Student: The target is ribosome hibernation promoting factor from Opitutaceae: MTPEIAPEVLDQKLIISGIHLDLTDGMKQHVREKVSKLLRHEPHIVRVRVTIEYHQTKSNHGQFTAKGQIEIQGPDVVSGESADDAYAAIDKLVSELDRGLRKRSTNRMSKRDKPRSIDLDAELPKVD

The starting nanobody is: QVQLVESGGGLVQAGGSLRLSCAASGFTFRVSETHWYRQAPGKEREWVAAITGRSGYTHYADSVKGRFTISRDNAKNTVYLQMNSLKPEDTAVYYCNVLRPIGPGRFKQYWGQGTQVTVSS

Co-folded model of the target and the binder:
Amino acid sequence: MTPEIAPEVLDQKLIISGIHLDLTDGMKQHVREKVSKLLRHEPHIVRVRVTIEYHQTKSNHGQFTAKGQIEIQGPDVVSGESADDAYAAIDKLVSELDRGLRKRSTNRMSKRDKPRSIDLDAELPKVD
Amino acid sequence: QVQLVESGGGLVQAGGSLRLSCAASGFTFRVSETHWYRQAPGKEREWVAAITGRSGYTHYADSVKGRFTISRDNAKNTVYLQMNSLKPEDTAVYYCNVLRPIGPGRFKQYWGQGTQVTVSS
Repeated sequence: MTPEIAPEVLDQKLIISGIHLDLTDGMKQHVREKVSKLLRHEPHIVRVRVTIEYHQTKSNHGQFTAKGQIEIQGPDVVSGESADDAYAAIDKLVSELDRGLRKRSTNRMSKRDKPRSIDLDAELPKVD
Repeated sequence: QVQLVESGGGLVQAGGSLRLSCAASGFTFRVSETHWYRQAPGKEREWVAAITGRSGYTHYADSVKGRFTISRDNAKNTVYLQMNSLKPEDTAVYYCNVLRPIGPGRFKQYWGQGTQVTVSS
């Protein structure tokens, strides 16, 4: 059973930043709640970096991109998701990061009798 | 210029309901992302819910999901928070917060004075 993550540990492991976007307390709290659940289920995570970026489209509609990088033993788990609002982008991002974490866990559990598989989610560039 | 007035707070028994209102002047909610926050005595301010501008998507903190509903009436230029199945833990001053766009990806925040919600056991 995985121990609950203390708020102080969450603050040390989670880095939230905005690019061309003033982050609100609501956005920060939303990220913290979603990432806290990831940390409870995968305690080997060293750090999570979440960047939220706003893009102005030519149709005067804004678009938000949430990019995440999970530092963990082995290749980082990386994803980027876009949506019409920041909260939806965050939800999609965390869902994809969780999926990436689960793929790594499955691959490690199955290594005994199978060829080493390549984690396609880990092939994304580290430099953005 | 921009003014936000919350109303609808009060004393209610656990299990009861209240509907908070946030009426705005000096801007239009239709394009402004709006939040509800709350602050209980001795605690840090807590985000509760959001409704996005043009798209009108709604989002909630886990602690209120399924019990609270944020909505917007553009004709009345008012945002609401319907609070059902209230618990003593919901006791707080509730604040309306509006993000008014001032440029690409940039917002100015506006706050109301708050409305007290007290839930008795």

Which site are we looking at?

Tutor: It spans target residues from His20 to Lys37, a patch from Asp85 to Asp91, and strand residues around Tyr54. Every structure and outcome here is computed by a model, not measured. Nanobody numbering is sequential.

Student: The start has no reliable pose, so its contacts are unknown. What does the CDR1 swap H35F do?

Tutor: It makes a poorer predicted binder. The pose stays uncertain, so no contact explains why.

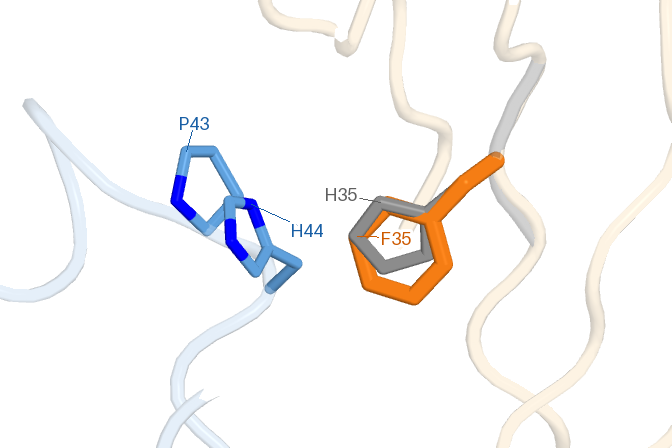
H35F near target Pro43 and His44, with the old side chain gray, the new one orange and target residues blue. The close-ups each come from a single predicted structure, whose polar contacts are dashed; a bond that most other predictions lack is treated as absent in the text.

Student: And G105D, adding a charge to CDR3 of the start?

Tutor: Also a poorer predicted binder, again with no dependable pose to interpret.

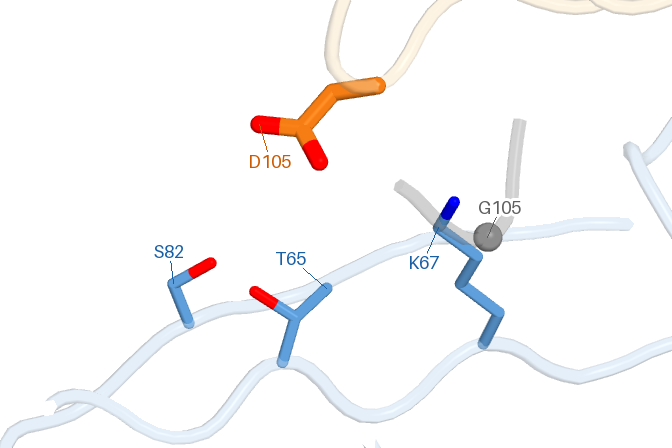
G105D with target Thr65, Lys67 and Ser82.

Student: What about A50I, a bulkier side chain in CDR2?

Tutor: That candidate is a poorer predicted binder and remains unsettled on the target. The start is still the running best.

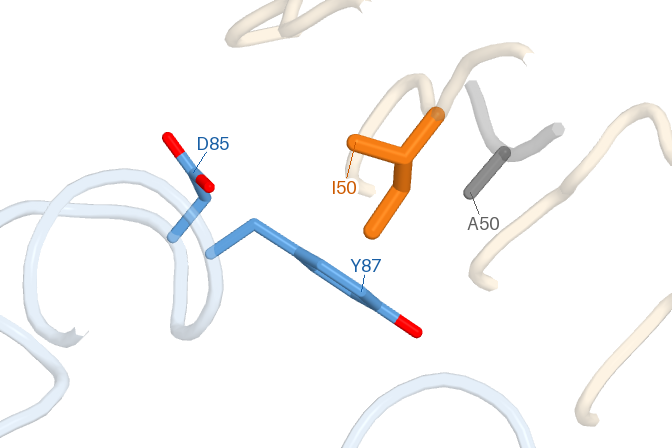
A50I with target Asp85 and Tyr87.

Student: F107H puts a polar ring in CDR3. How does it fare?

Tutor: It is a better predicted binder and becomes the running best. A credible pose appears, with binder His107 hydrogen bonding through its backbone to target Asp22. Phenylalanine has the same backbone, so the side chain may help indirectly, perhaps by suiting this polar loop better.

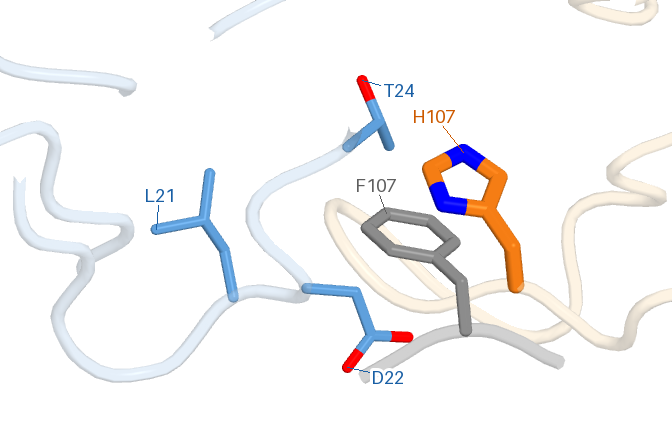
F107H with target Leu21, Asp22 and Thr24.

Student: In that pose, binder Glu33 in CDR1 rests against target Thr24 and hydrogen bonds to Thr24 and Tyr87. What does E33L do?

Tutor: It gives a far poorer predicted binder, without a reliable pose. Leucine cannot accept hydrogen bonds from those hydroxyls, which may be part of the cost.

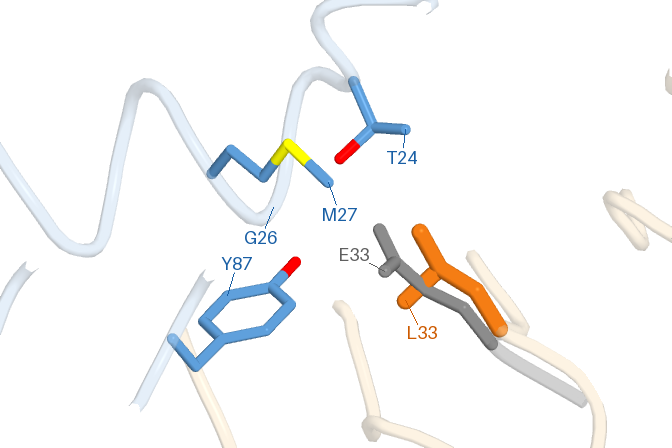
E33L with target Thr24 and Tyr87.

Student: And E33A, trimming that glutamate to a methyl?

Tutor: Again a far poorer predicted binder with an uncertain pose, so leucine's bulk is unlikely to be the whole problem.

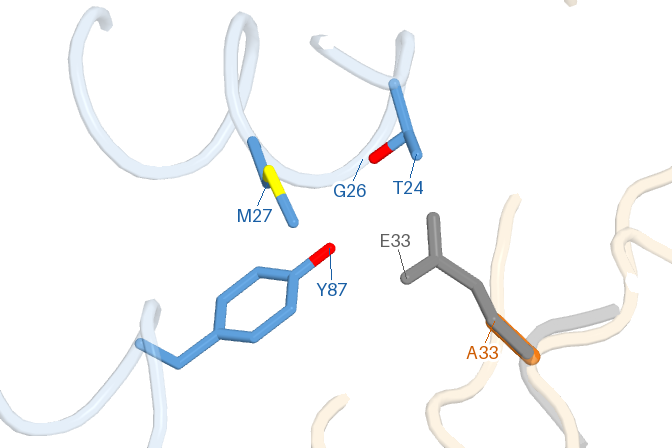
E33A with target Thr24 and Tyr87.

Student: What about E33Q, its neutral amide counterpart?

Tutor: This too is a far poorer predicted binder, and cannot be placed confidently. Glutamine has the same reach and can hydrogen bond, which suggests the charged carboxylate matters.

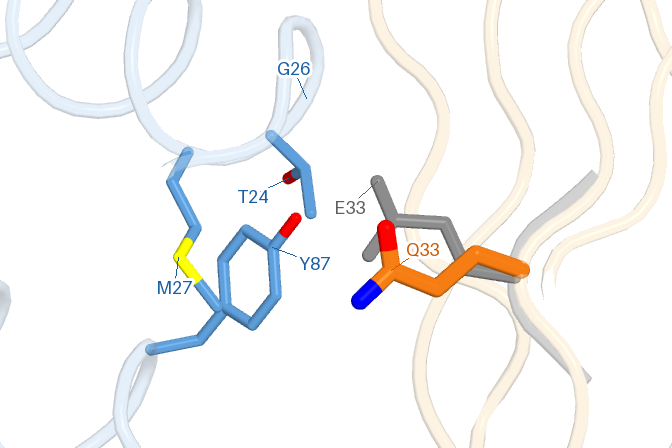
E33Q with target Thr24 and Tyr87.

Student: Binder His59 in CDR2 lies against target Gln29 and His30, and hydrogen bonds to His30 and the target's Glu33. What happens with H59S?

Tutor: The result is a poorer predicted binder. Ser59 keeps the His30 bond and touches target Tyr87, but loses the other contacts, probably for lack of reach. Elsewhere, binder Glu33 gains packing against Tyr87 and binder Ser55 bonds to target Asp85, evidently without compensating.

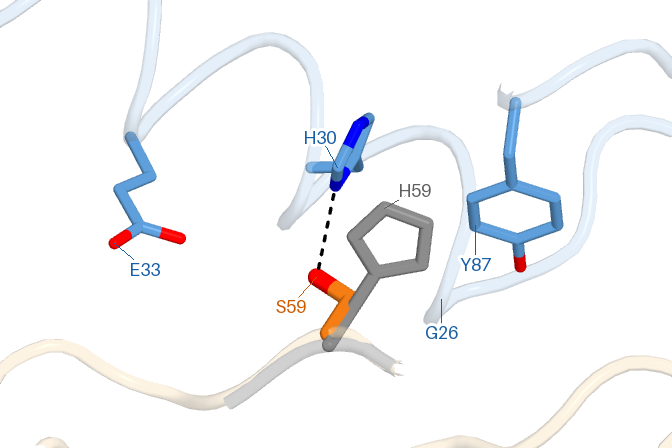
H59S with target His30, Glu33 and Tyr87.

Student: Back at binder Glu33, with its bonds to Thr24 and Tyr87, what does E33D give?

Tutor: A far poorer predicted binder, with no settled pose. Aspartate keeps the charge but is one carbon shorter, so length seems to matter too.

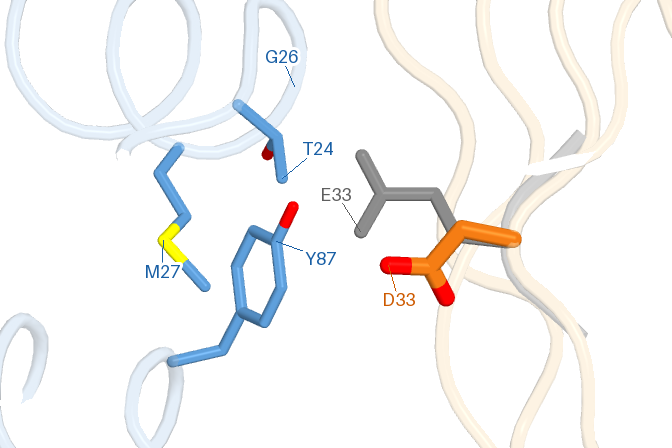
E33D with target Thr24 and Tyr87.

Student: And E33H, offering those hydroxyls an imidazole?

Tutor: Histidine also makes a far poorer predicted binder and leaves the pose in doubt. A polar ring apparently cannot replace a carboxylate at glutamate's reach.

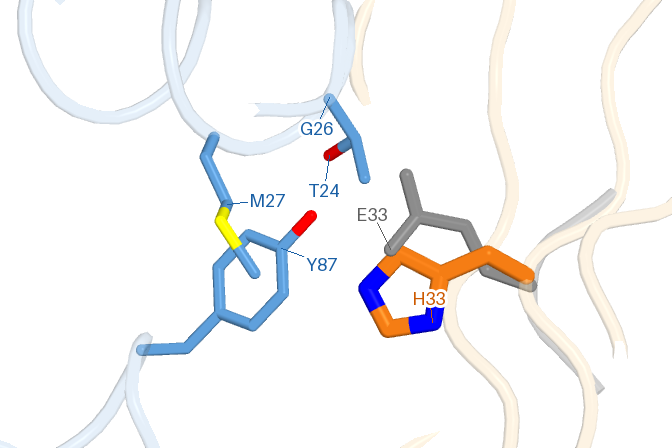
E33H with target Thr24 and Tyr87.

Student: Binder Tyr57 in CDR2 contacts target His30 and Tyr87 and hydrogen bonds to Asp91. How does Y57F do?

Tutor: It is a poorer predicted binder. Phe57 sits against target Ala88 instead. In this pose, the hydroxyl's bond to Asp91 probably holds the ring in place.

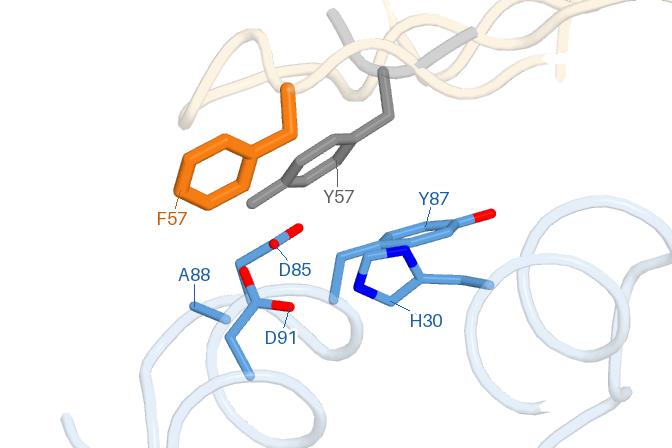
Y57F with target His30, Tyr87, Ala88 and Asp91.

Student: Binder Thr52, also in CDR2, leans on target Tyr87. What about T52I?

Tutor: That yields a better predicted binder, and the running best is now F107H+T52I. Ile52 lies against target Asp85. An aspartate is no obvious partner for a hydrophobic group, so the gain may come from shape.

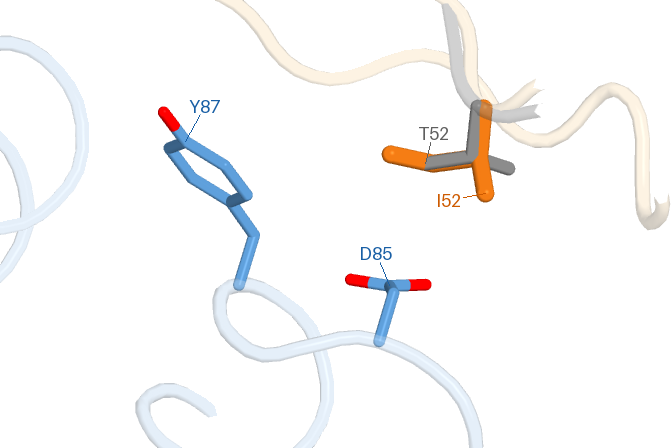
T52I with target Asp85 and Tyr87.

Student: What if I52V shortens that side chain beside Asp85?

Tutor: The candidate is a far poorer predicted binder and loses its reliable pose. Valine and threonine are both smaller than isoleucine, so the extra carbon may fill useful space. Size alone doesn't explain why threonine supports a pose and valine doesn't.

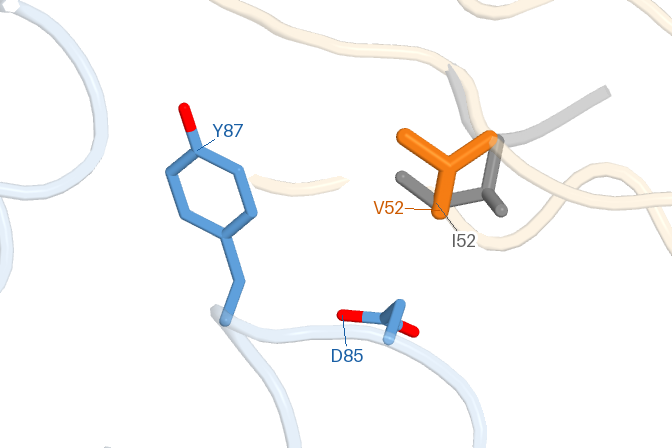
I52V with target Asp85 and Tyr87.

Student: In the running best, binder Glu33 now only grazes target Tyr87. What does E33M do?

Tutor: It produces a far poorer predicted binder, with no trustworthy pose. Methionine offers length without the carboxylate, though so faint a contact doesn't explain why glutamate still matters this much.

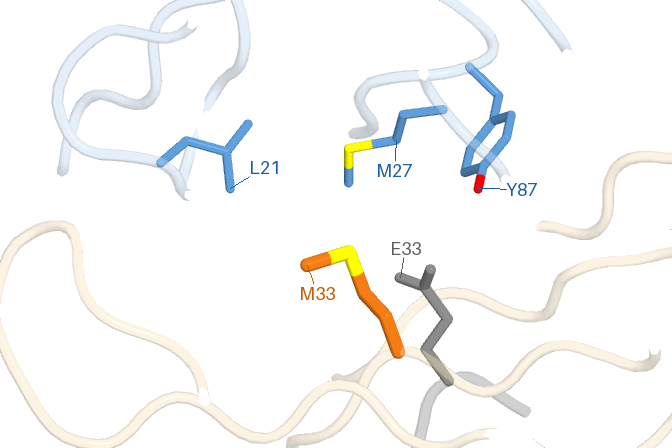
E33M with target Leu21, Met27 and Tyr87.

Student: Binder Pro101 in CDR3 has no consistent target contact. And P101R?

Tutor: It is a better predicted binder, so the swap joins the running best. The pose shifts, and Arg101 brushes target Tyr54, Asn60 and Gly62. Binder Pro104 leaves Tyr54, and binder Arg106 loses its salt bridge to target Asp22. These contacts hardly explain the gain; removing proline may let the loop settle differently.

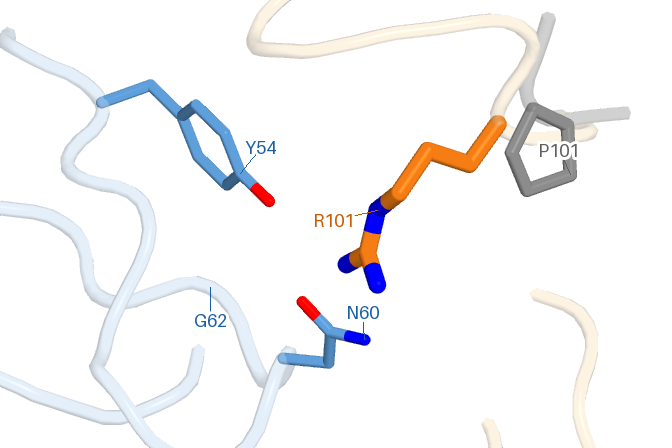
P101R with target Tyr54, Asn60 and Gly62.

Student: R101K puts another positive side chain where arginine makes those light contacts. How does it compare?

Tutor: Lysine makes a poorer predicted binder, even though it hydrogen bonds to target Tyr54 and binder Pro104 returns to that ring. Charge alone seems insufficient, and arginine's longer, flat-ended side chain may fit better.

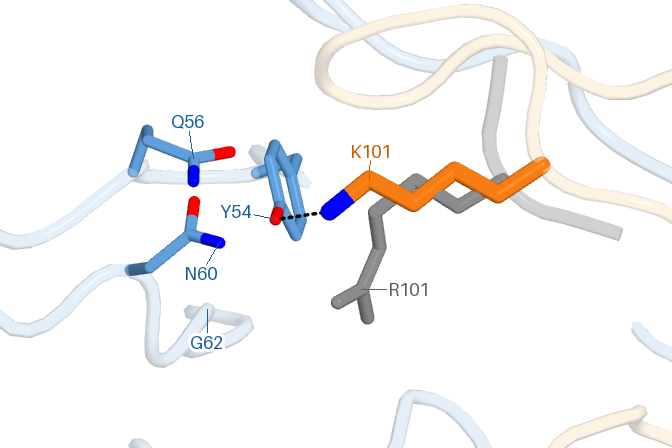
R101K with target Tyr54, Gln56, Asn60 and Gly62.

Student: Binder Tyr57 now just skims target Asp85. What does Y57G do?

Tutor: Predicted binding is about unchanged, and the running best keeps tyrosine. Gly57 makes no lasting contact, while binder Pro104 regains target Tyr54. The ring seems dispensable now that it no longer bonds to Asp91.

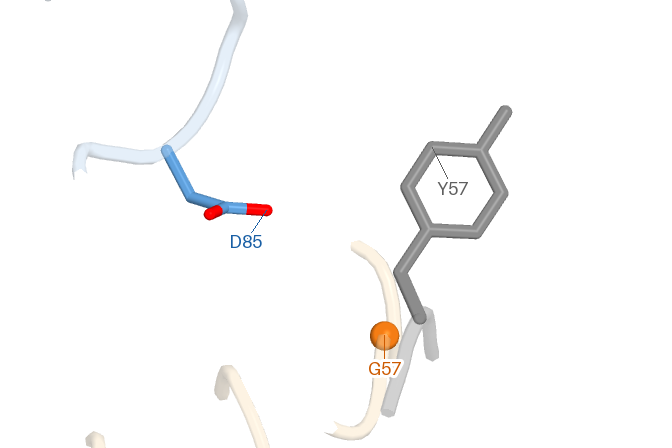
Y57G with target Asp85.

Student: Binder Ser55 in CDR2 has no regular partner on the target. What about S55G?

Tutor: It makes a far poorer predicted binder. Gly55 has no partner either, but the pose moves. Binder Glu33 recovers its bonds to target Thr24 and Tyr87 and its packing against Thr24. Meanwhile, framework Tyr37 loses its bond to the backbone of target Gly26, and framework Trp47 loses its Gly26 packing and its backbone bond to target Gln29. Glycine may loosen CDR2 and so disturb how the framework sits.

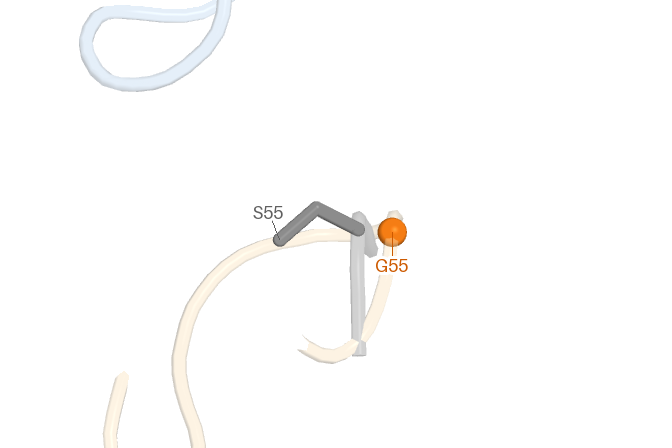
S55G, with no target residue close enough to be drawn.

Student: Which design is best overall?

Tutor: F107H+T52I+P101R, a far better predicted binder than the start, with a confidently modelled interface: QVQLVESGGGLVQAGGSLRLSCAASGFTFRVSETHWYRQAPGKEREWVAAIIGRSGYTHYADSVKGRFTISRDNAKNTVYLQMNSLKPEDTAVYYCNVLRRIGPGRHKQYWGQGTQVTVSS

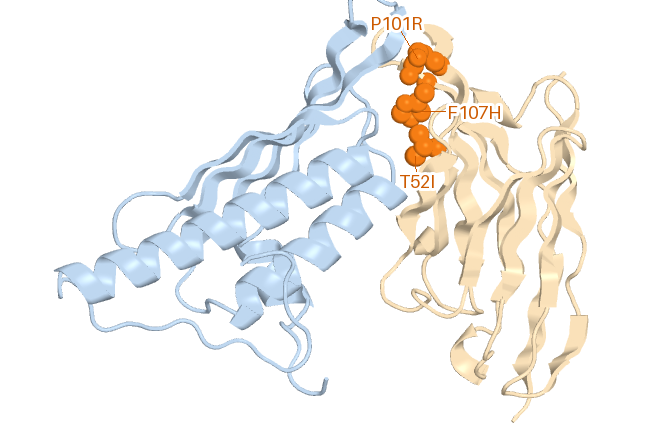
The final complex, with the target pale blue, the binder pale orange and side chains that differ from the start as orange spheres.

Student: So what does this target want from a binder?

Tutor: The predictions favor an interface shared between framework and loops. In the framework, aromatic Trp47 covers target Gly26, Gln29 and Tyr87, and Tyr37 bonds to the Gly26 backbone. Binder Asp62 forms a salt bridge with target Lys37, although it also lies near the like-charged target Glu33, as binder Lys65 does near target Lys34. No swap tests these positions.

In CDR2, the predictions favor small Ala50 against target Tyr87, Ile52 against Asp85, and His59 bonding to Asp85 while touching Tyr87 and Ala88. In CDR3, Leu99 meets target Thr24, polar His107 meets Asp22, and arginine is preferred at 101.

They also favor keeping binder Glu33 and Ser55, despite their sparse contacts in the final pose. Avoid changing that glutamate's charge or length, putting glycine at 55, or shrinking the side chains at 52 and 59.